Substitutions in a minibinder against a Baekduia winged helix-turn-helix protein

The target is a winged helix-turn-helix domain-containing protein from Baekduia.

Target sequence: MKDLLNSHRRDTRMGEHEDVWSGPGSMLDPDFLSALGHPARLQALVLFEQRPASARELAALVDLSPSATLYHVRKLRDAGLIEQVDSRQRRAFVERVWRTSTTGWADVERMLTDVAARTP

Starting binder: SEEKAEEVVKEIKEILEEAENPEAKKVLKKFLKVFEKANGKHKELIEILIELYEVFAEILIQPPSPEFYEILEFLLRLLDIIEKVIDRAEQ

Structure prediction before any mutation:
């Protein structure tokens, strides 16, 4: 499945180029749409929409290492699709709690509207 | 990719003939409707739909679980937004 998804992402123009959906200056970066190209990030969005959760709680749901899970959480945060809503003090670190951003779905609709406008 | 979109639509129709899960059927029917609206008009949306379908197809072969049904609802919401965007662009 992942090989088939990667093959299709490379062949399709989710914007104006093959390797990146967008550069900063060539089109809006559809980070939410990029997140749809990885099952773990889709599962993360579903989790965070249902309830606030930490990256550690996400890691228990997906079959990934803690570092890979944090990478995916950061991608979603940087795209504005999740936001920190709480924190928990642990022995050596602060554990962040995330949920899906209320503005994230408006951004998705706006990006899709822009995509539709580019191909009459 | 137009060829790939035609392959996906054909696959969806075949799966629908055999599908028994009403929630999975609802998602498949929605994919089909949105593919048909976008066909020939919204090339970049078609590629997004292909990617969404392939992620969904990977999930569909798994045994149903509570997470399975939550993912179906998420996909329906996303497909509804895509349909709304297409409808608006064609007015």
């Amino acid at each position: 499945m992942k090989d088939l998804l990667n093959s299709h992402r490379r062949d399709t123009r989710m914007g104006e180029h093959e390797d990146v959906w967008s550069g900063p200056g060539s089109m809006l970066d559809p980070d939410f749409l990029s997140a749809l190209g990885h099952p773990a990030r889709l599962q993360a969005l579903v989790l965070f929409e249902q309830r606030p959760a930490s990256a550690r709680e996400l890691a228990a749901l997906v079959d990934l290492s803690p570092s890979a899970t944090l990478y995916h959480v950061r991608k979603l945060r940087d795209a504005g699709l999740i936001e920190q809503v709480d924190s928990r003090q642990r022995r050596a670190f602060v554990e962040r709690v995330w949920r899906t951003s209320t503005t994230g779905w408006a951004d998705v609709e706006r990006m899709l509207t822009d995509v539709a406008a580019r191909t009459p | 990719s137009e060829e790939k979109a035609e392959e996906v639509v054909k696959e969806i129709k075949e799966i629908l003939e055999e599908a028994e899960n009403p929630e999975a059927k609802k998602v498949l029917k929605k994919f089909l409707k949105v593919f048909e609206k976008a066909n020939g008009k919204h090339k970049e949306l078609i590629e997004i739909l292909i990617e969404l379908y392939e992620v969904f197809a990977e999930i569909l072969i798994q045994p149903p679980s509570p997470e399975f049904y939550e993912i179906l609802e998420f996909l329906l919401r996303l497909l509804d937004i895509i349909e709304k965007v297409i409808d608006r662009a064609e007015q």

The structures of the complexes and every effect on binding described here are computed, not measured.

1. What does Arg77Phe do in the binder's fourth helix, where the arginine forms a salt bridge with the target's Glu49 and rests on its Trp105? Computed binding goes down, and the starting design stays. No reliable pose emerges. A phenyl ring could lie against tryptophan but cannot pair with a carboxylate, so the missing charge is a likely cause.

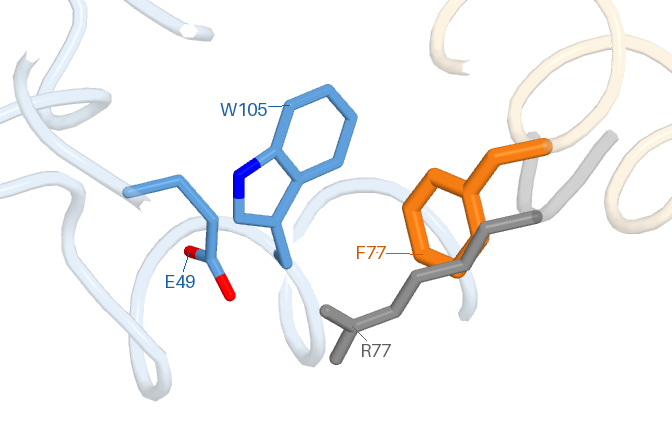
Arg77Phe beside Glu49 and Trp105, with the old side chain gray, the new one orange and the target's residues blue. In every panel, a dashed line is a polar contact in that particular model; some don't hold up in repeat predictions, and the text doesn't count them.

2. How does Glu70Ile fare, replacing a fourth-helix residue that lies against the target's Gln50? Computed binding hardly moves, and the substitution is set aside. In a shifted pose, the isoleucine meets the target's Gln43 and Val46, and binder Phe56 reaches target Leu42. The new packing may simply balance what is given up.

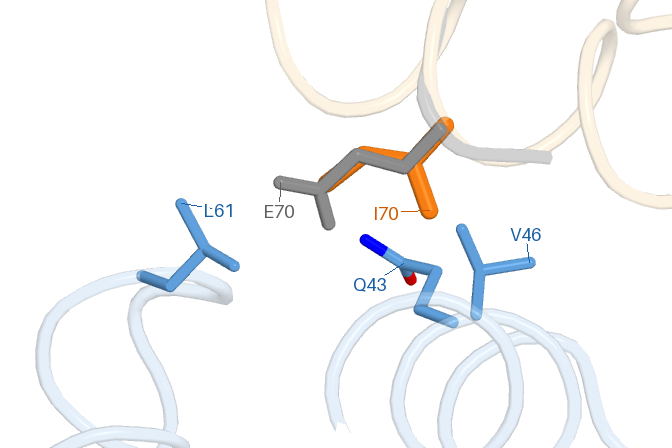
Glu70Ile with the target's Gln43, Val46 and Leu61.

3. What comes of Val55Thr in the third helix, where the valine only grazes the target's Leu36 and Leu42? It is expected to enhance affinity, and the variant becomes the best design so far. The binder resettles with Thr55 against the target's Pro39, Leu42 and Gln43. Binder Glu51 now meets target Gly37, while binder Leu52 and Phe56 both reach target Leu42. Threonine is valine's size but more polar, which may suit this partly polar patch and let the helix sit closer.

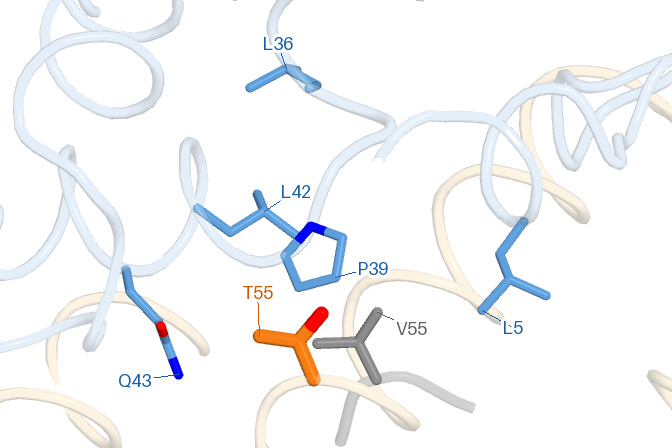
Val55Thr among the target's Leu36, Pro39, Leu42 and Gln43.

4. What happens with Glu44Arg/Lys84His, given that third-helix Glu44 leans on the target's Val115 and fourth-helix Lys84 pairs with its Glu109? Computed binding goes down sharply against the best design so far, and the pair is dropped. The complex has no dependable pose. Histidine is shorter than lysine and mostly uncharged, while arginine reverses the charge at 44. Either could be responsible.

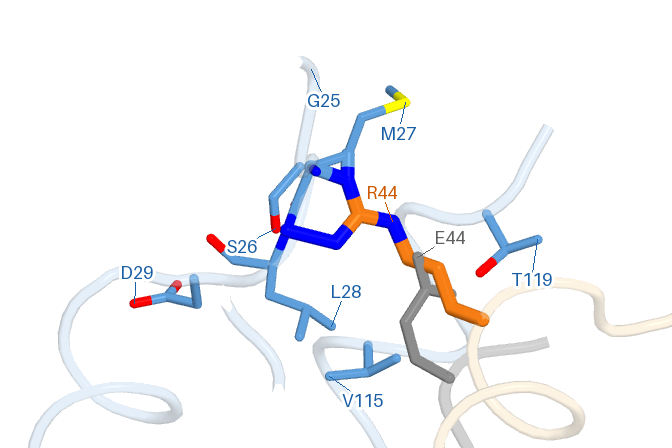
Glu44Arg near the target's Leu28, Asp29, Val115 and Thr119.

5. What is the effect of Leu78Lys, at a fourth-helix position that rests on the target's Trp105? It is expected to reduce affinity greatly and is not kept. The lysine still touches Trp105 and forms a salt bridge with target Glu49, but binder Phe74 and Arg77 both lose Trp105, and other contacts rearrange. The new ion pair probably cannot repay the cost of disturbing this hydrophobic cluster.

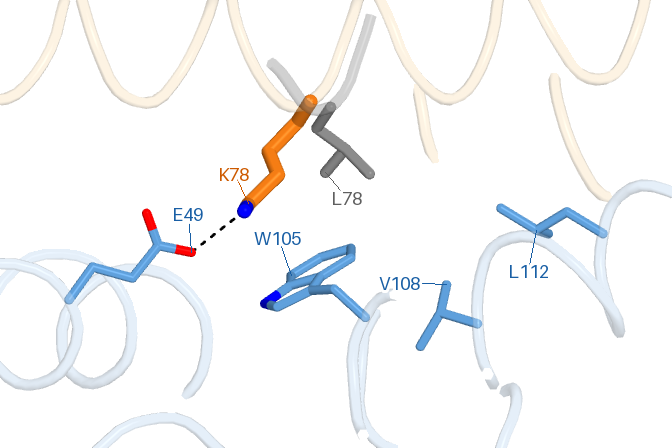
Leu78Lys with the target's Glu49, Trp105, Val108 and Leu112.

6. What about Glu44Met/Lys84Arg, at the same two residues that contact the target's Val115 and Glu109? Computed binding is essentially unchanged, so the best design so far stands. Met44 lies on Val115, and Arg84 keeps the salt bridge to Glu109. Each new side chain apparently does the old one's job, which suggests that position 44 need not be acidic.

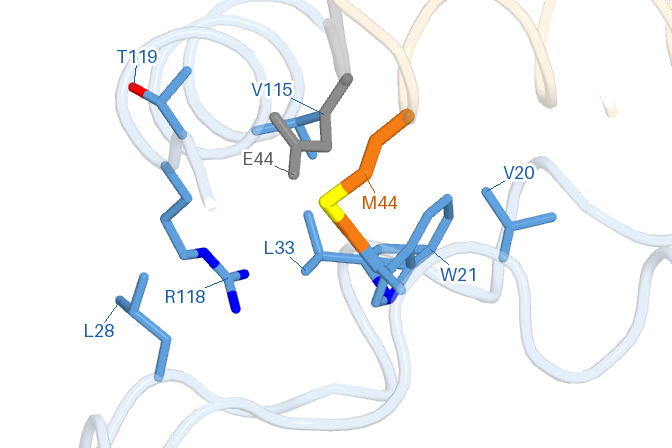
Glu44Met near the target's Leu28, Leu33, Val115 and Arg118.

7. How does the fourth helix respond to Glu73Met/Arg77Tyr, where Glu73 brushes the target's Gln50 and Arg77 engages its Glu49 and Trp105? The pair is expected to reduce affinity severely and is discarded. The binder cannot be placed with confidence. Losing the arginine's charge would fit round 1, although the methionine may contribute too.

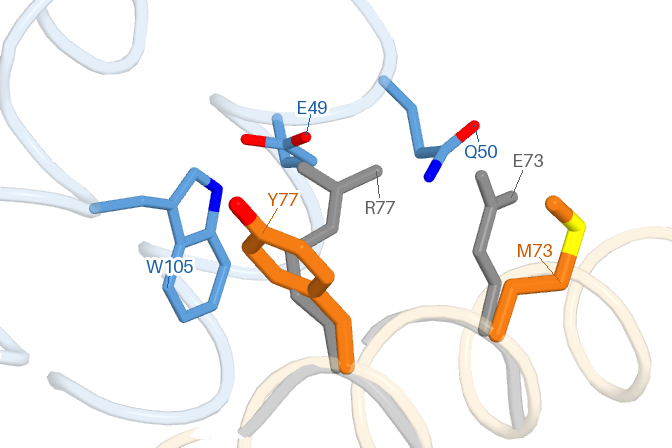
Glu73Met/Arg77Tyr with the target's Glu49, Gln50 and Trp105.

8. Where does Phe74Ile lead, when this fourth-helix ring sits against the target's Leu45, Val46 and Trp105? Computed binding goes down, and phenylalanine is retained. Isoleucine still touches Val46 and Trp105 but no longer Leu45. Hydrophobic character alone seems insufficient, as spanning this patch probably takes the ring's reach and breadth.

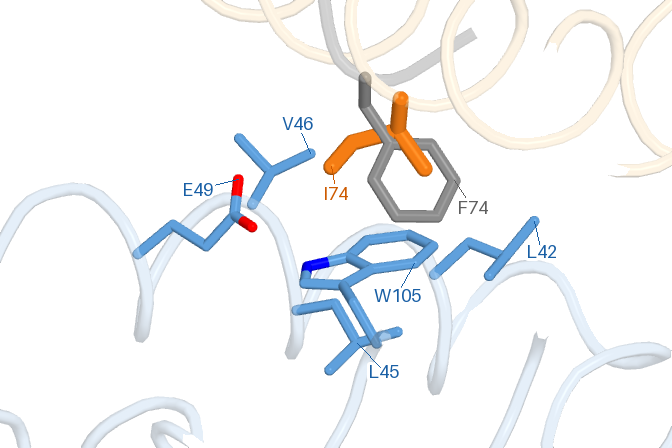
Phe74Ile among the target's Leu42, Leu45, Val46 and Trp105.

9. What does Phe56Tyr change in the third helix, where the phenylalanine contacts the target's Leu42, Gln43 and Val46? The added hydroxyl is expected to reduce affinity, and the variant is left behind. The pose moves and puts the tyrosine against target Gly37. Binder Leu52 and Thr55 lose target Leu42, and binder Phe74 loses target Leu45. The original site may lack room or a hydrogen-bonding partner for the hydroxyl.

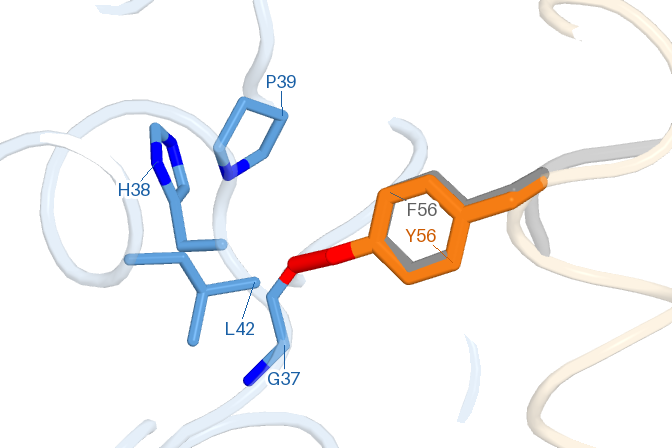
Phe56Tyr with the target's Gly37, His38, Pro39 and Leu42.

10. What follows from Glu70Gln, now that the glutamate both touches the target's Gln50 and forms a salt bridge with its Arg51? Computed binding stays about level, and the glutamate remains. Glutamine keeps the Gln50 contact without the salt bridge, while binder Lys84 adds packing against target Glu109. The bridge to Arg51 appears to be worth little, perhaps because water competes for it.

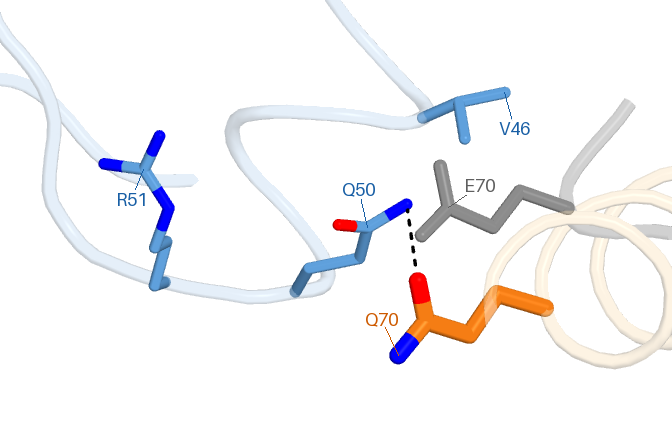
Glu70Gln beside the target's Val46, Gln50 and Arg51.

11. How does Arg77Leu perform in place of the arginine that links the target's Glu49 and Trp105? Computed binding goes down steeply, and the substitution is rejected. No trustworthy pose is found. An aliphatic side chain has now failed alongside the aromatic ones, pointing to a need for a long side chain with a positive tip.

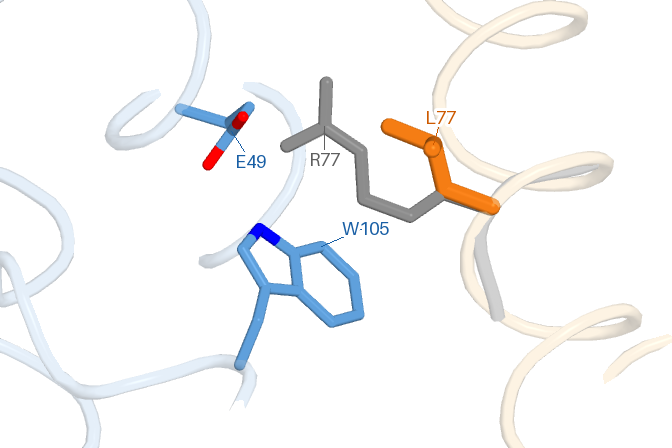
Arg77Leu beside the target's Glu49 and Trp105.

12. What results from Leu45Ala/Val85Leu, where third-helix Leu45 covers the target's Val115 and Ala116, and fourth-helix Val85 its Leu112 and Thr113? Together they are expected to reduce affinity by a wide margin, and neither is carried forward. The binder's placement becomes uncertain. Alanine may leave a gap or leucine may crowd the target's helix, but this round cannot separate the two effects.

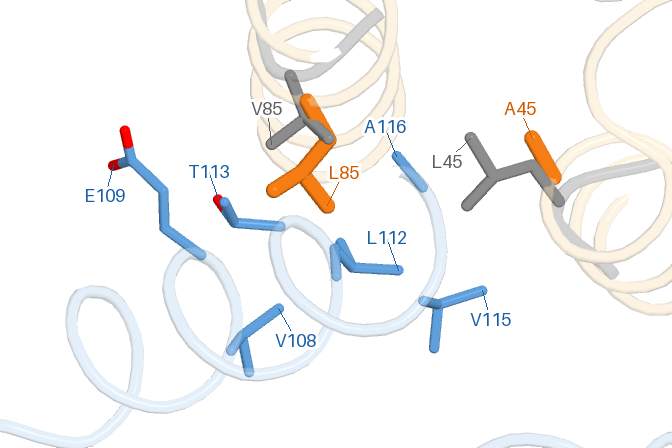
Leu45Ala/Val85Leu along the target's Leu112, Thr113, Val115 and Ala116.

13. What does Ile71Thr do at a fourth-helix position that only skims the target's Val46? Computed binding goes up, making this the best design so far, with Thr71 joining Thr55. The threonine is just as marginal a contact with Val46, though binder Glu51 now also reaches target His38. A subtle adjustment between the binder's helices is possible, but the contacts at 71 do not explain the gain.

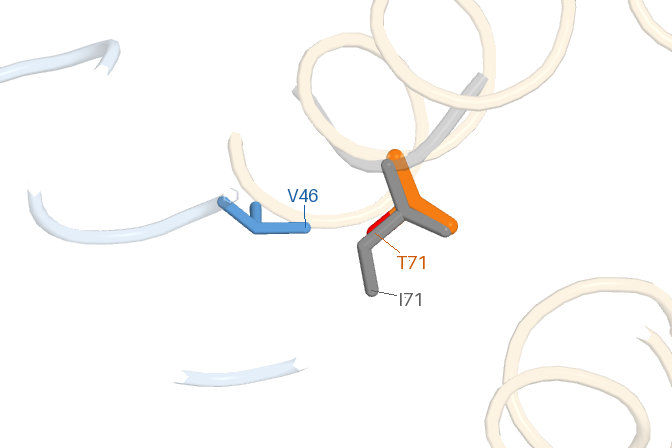
Ile71Thr near the target's Val46.

14. How does Glu70Asp/Phe74Ala turn out, shortening one residue that touches the target's Gln50 and another that spans its Leu42, Leu45, Val46 and Trp105? The pair is expected to reduce affinity and is not adopted. In an altered pose, Asp70 meets Val46 and Ala74 keeps only Leu42. Binder Thr55 and Phe56 take over from Glu51 at target Gly37, and binder Leu52 loses Leu42. Rounds 2, 8 and 10 make the missing ring the likelier cause, without ruling out the aspartate.

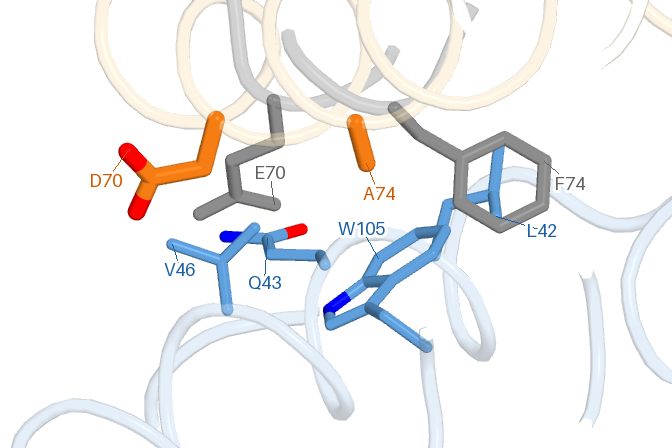
Glu70Asp/Phe74Ala with the target's Leu42, Gln43, Val46 and Trp105.

15. What happens with Ile48Val, which trims a third-helix residue in only faint contact with the target's Leu112? Computed binding goes down heavily, so isoleucine stays. The valine makes similarly faint contact with the target's Leu33 and Leu36. These contacts do not account for so large a loss. The extra carbon may help fill the space between the two proteins or support the binder's own helices.

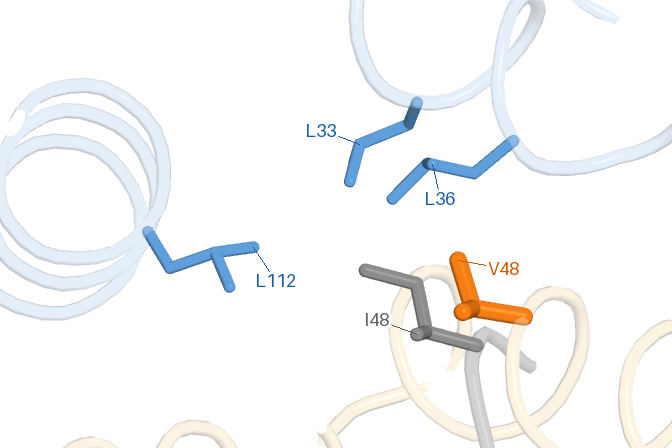
Ile48Val among the target's Leu33, Leu36 and Leu112.

16. What comes of Leu52Trp/Arg77Ile, where third-helix Leu52 rests on the target's Leu42 and Arg77 holds its Glu49 and Trp105? This combination is expected to reduce affinity substantially and is dropped. The pose shifts, leaving Trp52 barely in reach of target Leu42 and Leu112, while Ile77 keeps Trp105 but has no salt bridge. Binder Phe74 loses target Leu42, and binder Glu51 loses target His38. The missing charge fits the earlier results at 77, though tryptophan's bulk may also interfere.

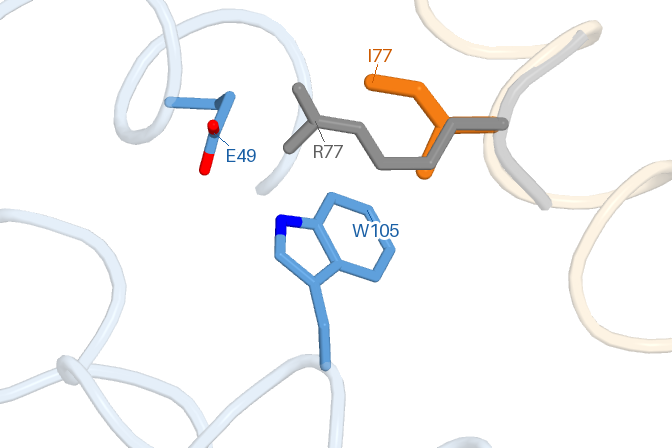
Arg77Ile beside the target's Glu49 and Trp105.

17. What is the effect of Glu51Met/Ile61Lys in the third helix, where Glu51 lies against the target's Gly37, His38 and Leu42, and Ile61 has no consistent target contact? Computed binding goes up, and both substitutions are kept. Met51 holds those contacts and adds target Pro39, binder Ile82 gains target Leu112, and Lys61 remains without a steady partner. A flexible, uncharged methionine plausibly suits this largely nonpolar surface better than a carboxylate, but an indirect contribution from the lysine cannot be excluded.

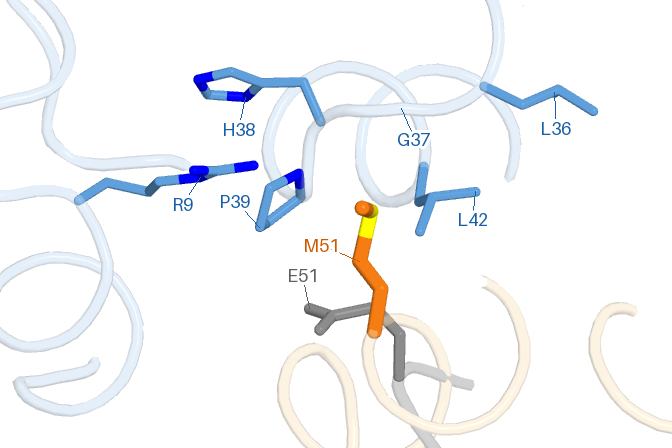
Glu51Met with the target's Gly37, His38, Pro39 and Leu42.

The best design overall carries Glu51Met/Val55Thr/Ile61Lys/Ile71Thr. It is predicted to bind far better than the starting design, and its interface is modelled with confidence.

Final binder: SEEKAEEVVKEIKEILEEAENPEAKKVLKKFLKVFEKANGKHKELIEILIMLYETFAEILKQPPSPEFYETLEFLLRLLDIIEKVIDRAEQ

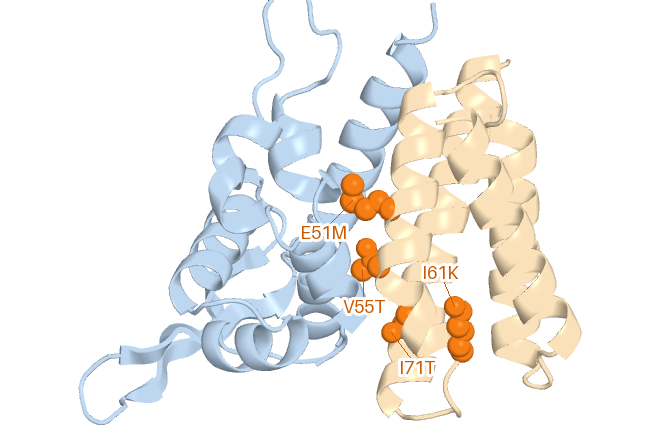
The whole final complex, with the target pale blue, the binder pale orange and the side chains that differ from the start shown as orange spheres.

Against this target, the predictions favor hydrophobic packing from the binder's third and fourth helices, supported by positive side chains facing the target's acids. On the third helix, Met51, Leu52, Thr55 and Phe56 gather around target Leu42, with a small polar threonine preferred to valine at 55. Binder Ile48 meets target Phe32, while binder Glu44 and Leu45 cover target Val115.

On the fourth helix, the predictions favor a broad ring at 74 and leucine at 78, both against target Trp105, and above all arginine at 77, which also pairs with target Glu49. Binder Ile81, Ile82 and Val85 continue the packing toward target Leu112, and binder Lys84 and Arg88 pair with target Glu109. Threonine is favored over isoleucine at 71, for unclear reasons.

Position 70 tolerates isoleucine or glutamine, and methionine at 44 is accepted together with arginine at 84. The predictions argue against removing the charge at 77, introducing one at 78, shrinking 48 or 74, or adding a hydroxyl to Phe56. They also disfavor Glu44Arg/Lys84His and Leu45Ala/Val85Leu, though only as pairs.